Scientist: The target is the sporulation initiation factor Spo0A C-terminal domain-containing protein from Cuneatibacter sp. NSJ-177.

Target sequence: MYTKLVKSVILRIAGRPTAIGYRQLTKAVTLVYQSGGTDRNLTTVIYPQIAEEMGSTPQTVARNIARAVEDCWEHGDRKNLEGIARRRLNEKPSPGELIYYIYQYCADMLDGRIKQ

Starting nanobody, numbered sequentially: QVQLVESGGGLVQAGGSLRLSCAASGYTFSNFWVGWYRQAPGKERELVAGILISGGSIYYADSVKGRFTISRDNAKNTVYLQMNSLKPEDTAVYYCAALDLNRLGQFYWGQGTQVTVSS

Computed backbone of the complex, before any changes:
């Protein structure tokens, strides 16, 4: 359920999705959820784990996710991006910020923490 | 905008069955996640079952797997929770909640329906 919800959310913020960058973004969010909800160690833990699973490098994973974040900002639905962030956004979020926004939004929904 | 109305709660003996309904008014479920949550006295609200309307993906909490079935009737704009083999520990207020996946800031709760399972 969590991963499928994350994919559905990503489809609503993506502009011109490339399969690999958004796929790696989905994996990053899922790994943060499995680790108890922190995005600490993106470069030392999360990206290397995705790279190993997908036969890539941590640097390539970081680039692909950064391109996905840029696509969300430049070509995606800004209202939906602000919906998952639950605030106005004055500038493009970092990859870590976007991963956290998606994680927290989906986790809060499944845990029943989003109120009327 | 969106209003959710739960029904089907009540008092039932252990081993019995109930069917909860969650009907939406004012629009049609299209790209929604719909979940049944419950809250017993003194406990935190927990997700019991959920469904992604467009994709049909279904979730059950381990405590209800095999006993509860979530389903939908898109023509009636309604989501159901069939609860079989009810236990006293299933006693709670059951809430329907819906997330509009086309407007990610929009999340809706019903008012809740009481389910009481006597031993």

All structures and binding outcomes here are predicted from models of the complex, not measured.

What does Trp33→Asp in the binder's CDR1 do?

Colleague: Predicted affinity decreases sharply. Trp33 rests against the target's Met109 and Leu110, and with Asp there is no reliable docking. A small, charged side chain probably suits that hydrophobic patch poorly.

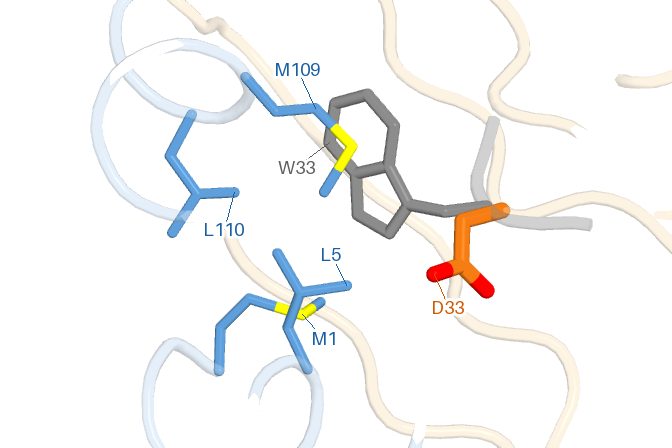
Trp33→Asp overlaid on the parent's pose near Met109 and Leu110, with the old side chain gray, the new one orange and target residues blue. Here and below, any dashes link polar atoms that lie close in one sampled model; the text follows the consensus of the predictions, so the two can differ.

Scientist: And Asn102→Val in CDR3?

Colleague: The modelled interface improves, so this becomes the parent. Asn102 hydrogen-bonds to the target's Arg12, whereas Val102 bonds through its backbone to the target's Asn80. The binder's Leu101 and Gly105 gain backbone bonds to target Arg12 and Tyr105, respectively, while Leu104 loses its bond to that tyrosine. Valine may favor a better-fitting loop shape.

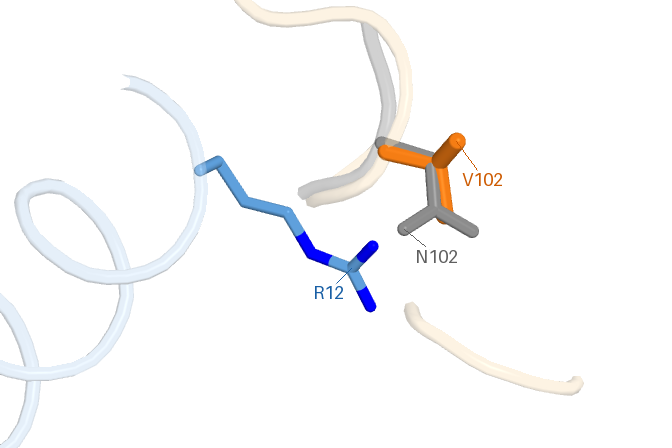
Asn102→Val beside the target's Arg12.

Scientist: What about Leu104→Ile in the same loop?

Colleague: It is expected to hurt badly. Leu104 nestles among the target's Val9, Arg12, Asn80 and Ile84, but the variant finds no convincing placement. Isoleucine branches closer to the backbone, so shape probably matters here as well as hydrophobicity.

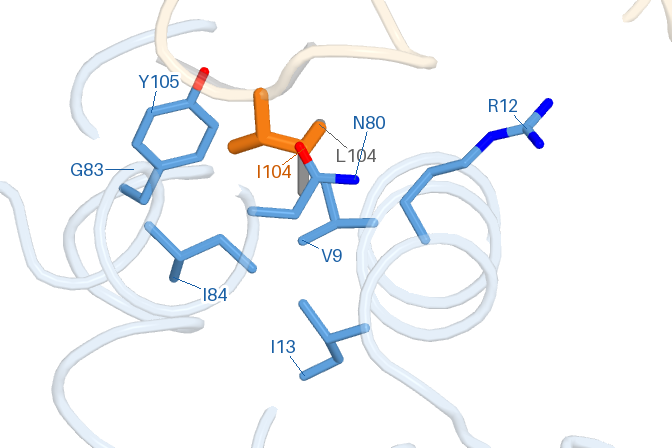
Leu104→Ile among the target's Val9, Arg12, Asn80 and Ile84.

Scientist: Next door, how does Gly105→Ala fare?

Colleague: The predicted effect is strongly negative. The glycine's backbone bonds to the target's Tyr105, while alanine leaves the docking uncertain. An added side chain may crowd the site or restrict the loop's backbone angles.

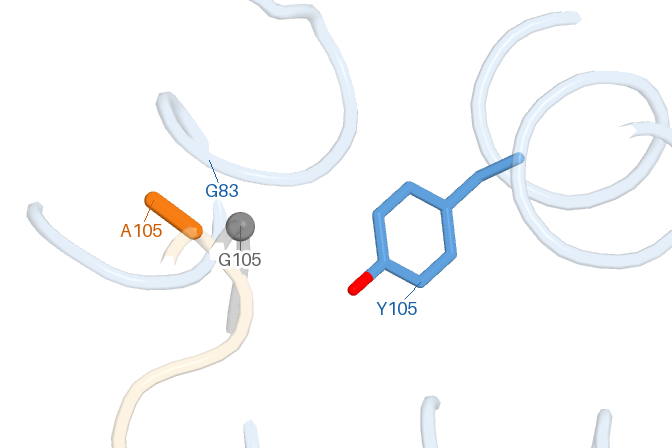
Gly105→Ala near the target's Gly83 and Tyr105.

Scientist: What happens with Arg103→Thr, also in CDR3?

Colleague: The modelled interface deteriorates severely, with no dependable binding arrangement. Arg103 only grazes the target's Asn80 in this parent, so its contacts don't explain the loss.

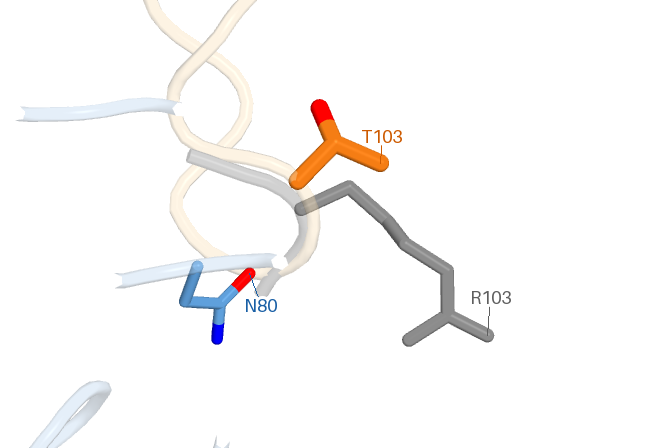
Arg103→Thr near the target's Asn80.

Scientist: And Leu99→Lys, earlier in that loop?

Colleague: Predicted affinity is essentially unchanged, and the parent stays. Like leucine, lysine lies against the target's Tyr105 and Met109, though it brings a positive charge near the target's Arg86. Its long hydrocarbon stem probably stands in for leucine.

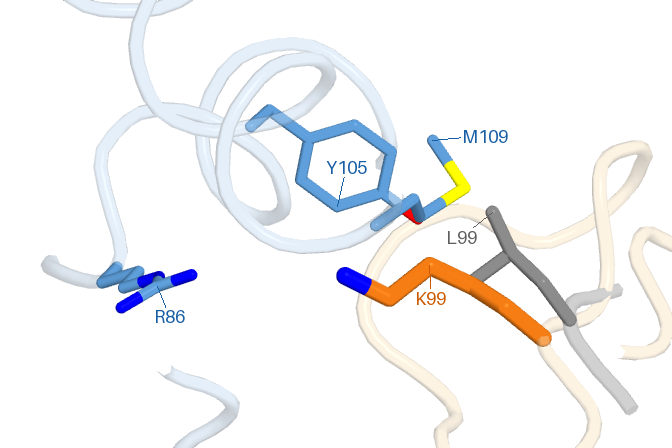
Leu99→Lys with the target's Arg86, Tyr105 and Met109.

Scientist: What does Val102→Asp give?

Colleague: A decrease in predicted affinity. Aspartate forms a salt bridge with the target's Arg12, but backbone bonds disappear between position 102 and target Asn80, and between binder Gly105 and target Tyr105. The charge pair apparently cannot make up for them.

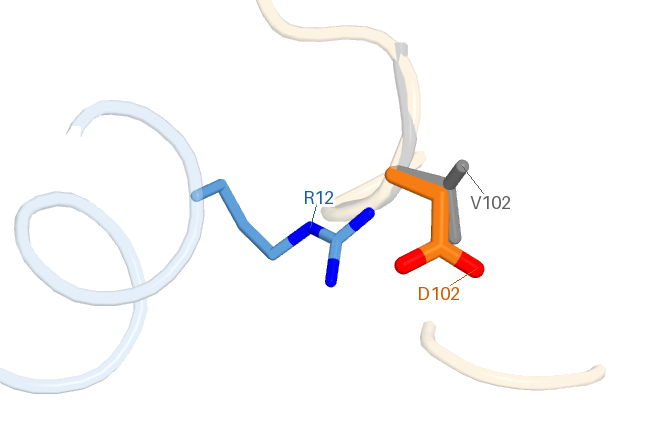
Val102→Asp beside the target's Arg12.

Scientist: How about its neighbor, Leu101→Gly?

Colleague: The modelled interface deteriorates greatly. Leu101 makes a backbone bond to the target's Arg12, and the glycine variant cannot be placed with confidence. Glycine could make that bond too, so extra loop flexibility is a possible cause.

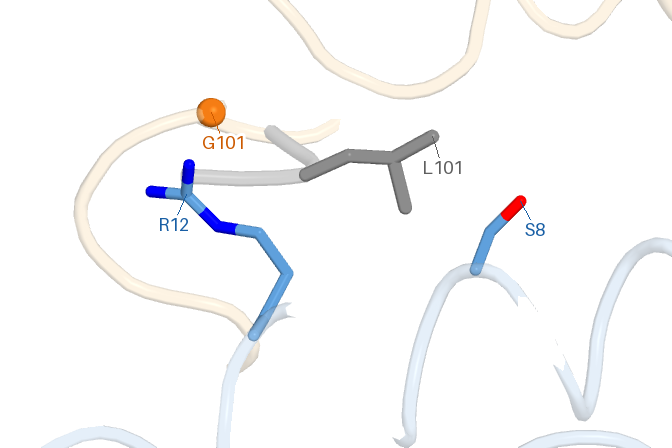
Leu101→Gly near the target's Ser8 and Arg12.

Scientist: Toward the end of CDR3, what about Phe107→Val?

Colleague: That is expected to hurt. Phenylalanine touches the target's Met109 and Ile114, while valine reaches only Ile114. The lost hydrophobic contact may contribute in this parent.

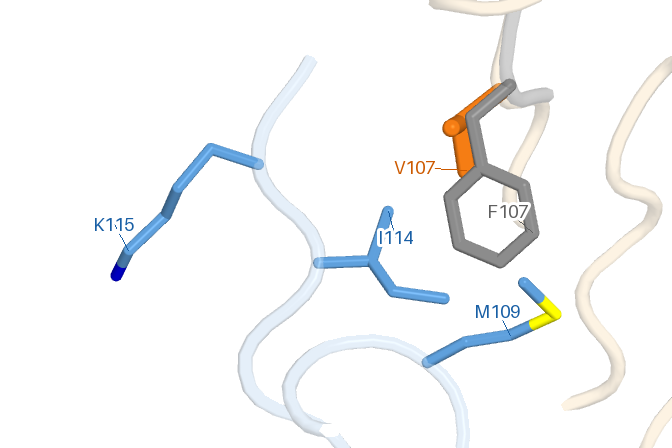
Phe107→Val near the target's Met109 and Ile114.

Scientist: And Leu101→Ile together with Phe107→Ala?

Colleague: Predicted affinity increases, and both are carried forward. Ile101 loses the backbone bond and only brushes the target's Arg12 and Met109. Ala107 keeps Ile114 but gives up Met109, as valine does, so that loss need not be costly. Elsewhere, binder Tyr37 gains contact with target Asp111, and Val102 with target Arg12, while Leu99 trades target Tyr105 for Ile114. The interface seems to resettle, and neither substitution can be credited alone.

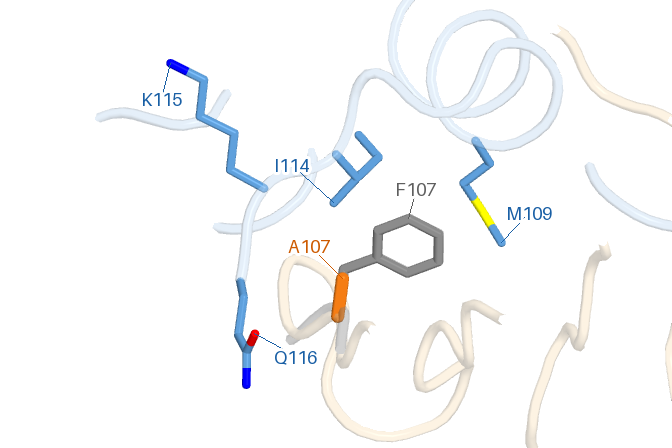
Phe107→Ala near the target's Met109, Ile114 and Gln116.

Scientist: In CDR2, what does Leu52→Arg do?

Colleague: Its predicted effect is very negative. Leu52 lightly touches the target's Leu5 and Ser8, and arginine yields no trustworthy complex. Its bulk, or its charge near the target's Lys4, may be responsible.

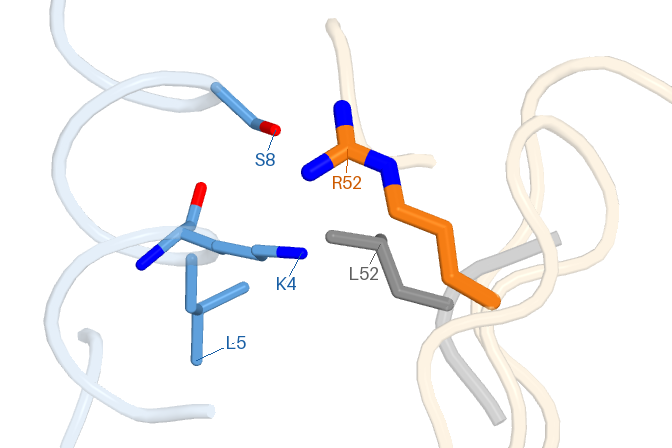
Leu52→Arg overlaid on the parent's pose near the target's Lys4, Leu5 and Ser8.

Scientist: Back in CDR1, what about Trp33→Phe?

Colleague: The predicted effect is positive, making this the parent. Tryptophan contacts the target's Met1, Met109 and Leu110; phenylalanine keeps both methionines and exchanges Leu110 for Leu5. The binder's Trp109 gains a backbone bond to target Gln116, although Arg103 loses a salt bridge it has in the previous parent with target Asp77. Unlike aspartate, the smaller ring preserves hydrophobic packing, and it may fit more comfortably than tryptophan.

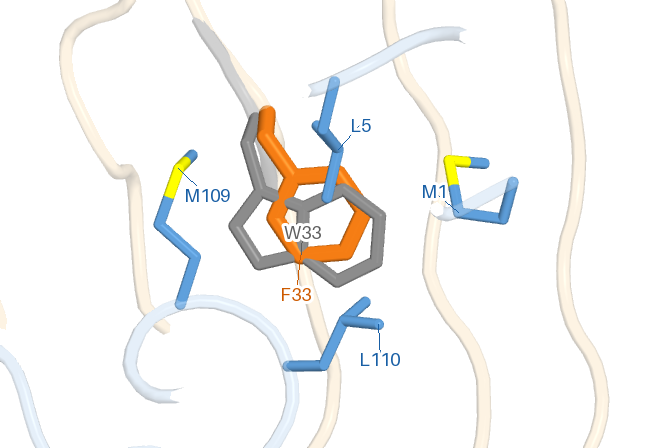
Trp33→Phe among the target's Met1, Leu5, Met109 and Leu110.

Scientist: How does Leu104→Ile behave in this parent?

Colleague: Predicted affinity decreases again, though less drastically. Isoleucine keeps most of leucine's contacts, including the backbone bond to target Asn80, but touches target Gly83 instead of Val9. The binder also loses packing against target Lys4 and Leu5. Leucine's shape seems better suited to reaching Val9.

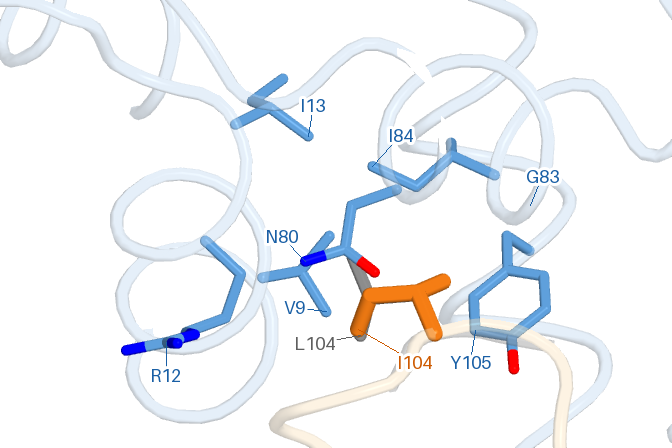
Leu104→Ile among the target's Val9, Arg12, Asn80, Gly83 and Ile84.

Scientist: And Leu52→Phe?

Colleague: The modelled interface deteriorates. Leucine now sits against the target's Lys4 and Leu5, whereas phenylalanine meets Leu5 and Ser8. The binder's Ser57 loses its hydrogen bond and packing with Lys4, despite gains around target Leu110. Together with arginine, this suggests larger side chains fit poorly here.

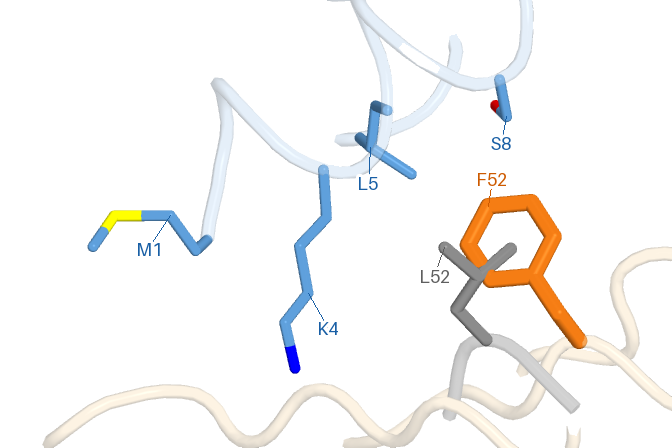
Leu52→Phe beside the target's Lys4, Leu5 and Ser8.

Scientist: What about Leu99→Phe?

Colleague: It is expected to help, and it is kept. In this parent leucine contacts only the target's Met109, while the ring spans Met109 and Ile114, plausibly covering more hydrophobic surface. The binder's Phe33 also shifts from target Leu5 to Leu110.

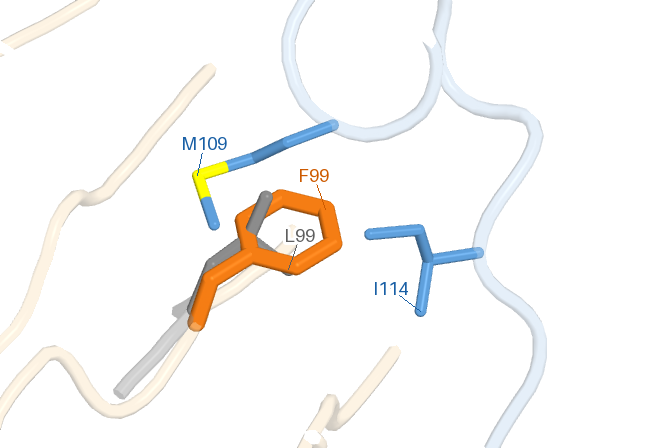
Leu99→Phe against the target's Met109 and Ile114.

Scientist: How does Gly105→Leu fare?

Colleague: Predicted affinity decreases steeply. Leucine touches the target's Gly83, but the backbone bond to target Tyr105 is gone, and binder Leu104 loses target Val9 and Arg12. As with alanine, a side chain here seems to disturb the loop's fit.

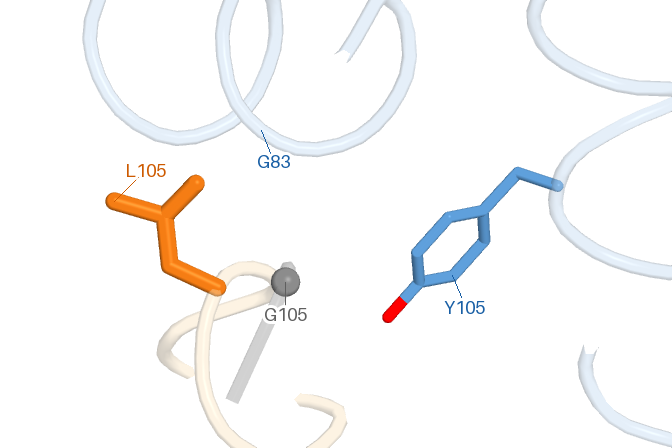
Gly105→Leu near the target's Gly83 and Tyr105.

Scientist: And Val102→Ser with Ala107→Leu?

Colleague: Together they have a large negative predicted effect. Serine gives up valine's packing with target Arg12 and backbone bond to Asn80, hardly touching either. Leu107 keeps target Ile114 and adds Gln116, but the binder's Trp109 loses its hold on target Gly112, Ile114 and Gln116. Either substitution, or both, could be responsible.

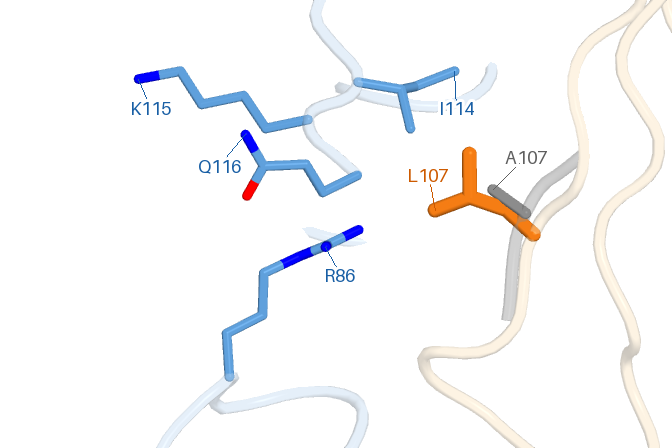
Ala107→Leu near the target's Ile114 and Gln116.

Scientist: Which design comes out best overall?

Colleague: The one carrying Trp33→Phe, Leu99→Phe, Leu101→Ile, Asn102→Val and Phe107→Ala. Its predicted binding is far better than the starting nanobody's, and its interface is modelled with confidence.

Final sequence: QVQLVESGGGLVQAGGSLRLSCAASGYTFSNFFVGWYRQAPGKERELVAGILISGGSIYYADSVKGRFTISRDNAKNTVYLQMNSLKPEDTAVYYCAAFDIVRLGQAYWGQGTQVTVSS

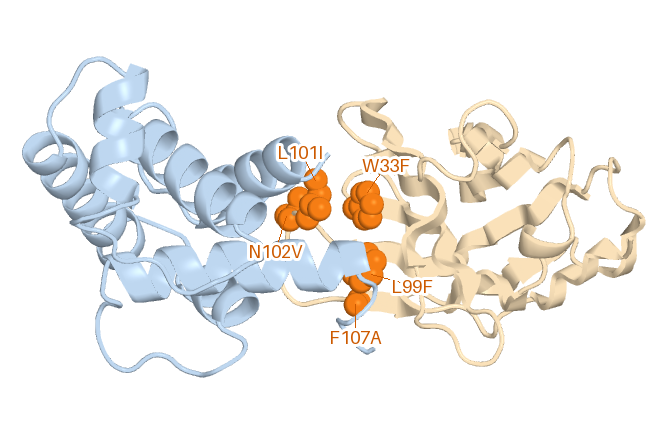
The final complex, with the target pale blue, the binder pale orange and side chains that differ from the start as orange spheres.

Scientist: So what does this target want from a binder?

Colleague: The predictions favor hydrophobic cover over the target's Met1, Met109, Leu110 and Ile114, supplied by the binder's Phe33 and Phe99 with help from Leu47 and Tyr59. Framework residues Tyr37 and Trp109 add hydrogen bonds to the target's backbone at Met109 and Ile114.

In CDR3, they favor leucine at 104 to reach target Val9 and Ile84, with Val102 and Gly105 making backbone bonds to target Asn80 and Tyr105. Arg103, which pairs with target Asp77 in the final model, is worth keeping. Ile101 and Ala107 are supported only as a pair.

They disfavor aspartate at 33 or 102, residues bulkier than leucine at 52, glycine at 101, threonine at 103, isoleucine at 104 and added side chains at 105. Combining Ser102 with Leu107 is also expected to hurt, as is Val107 in the parent where it appears.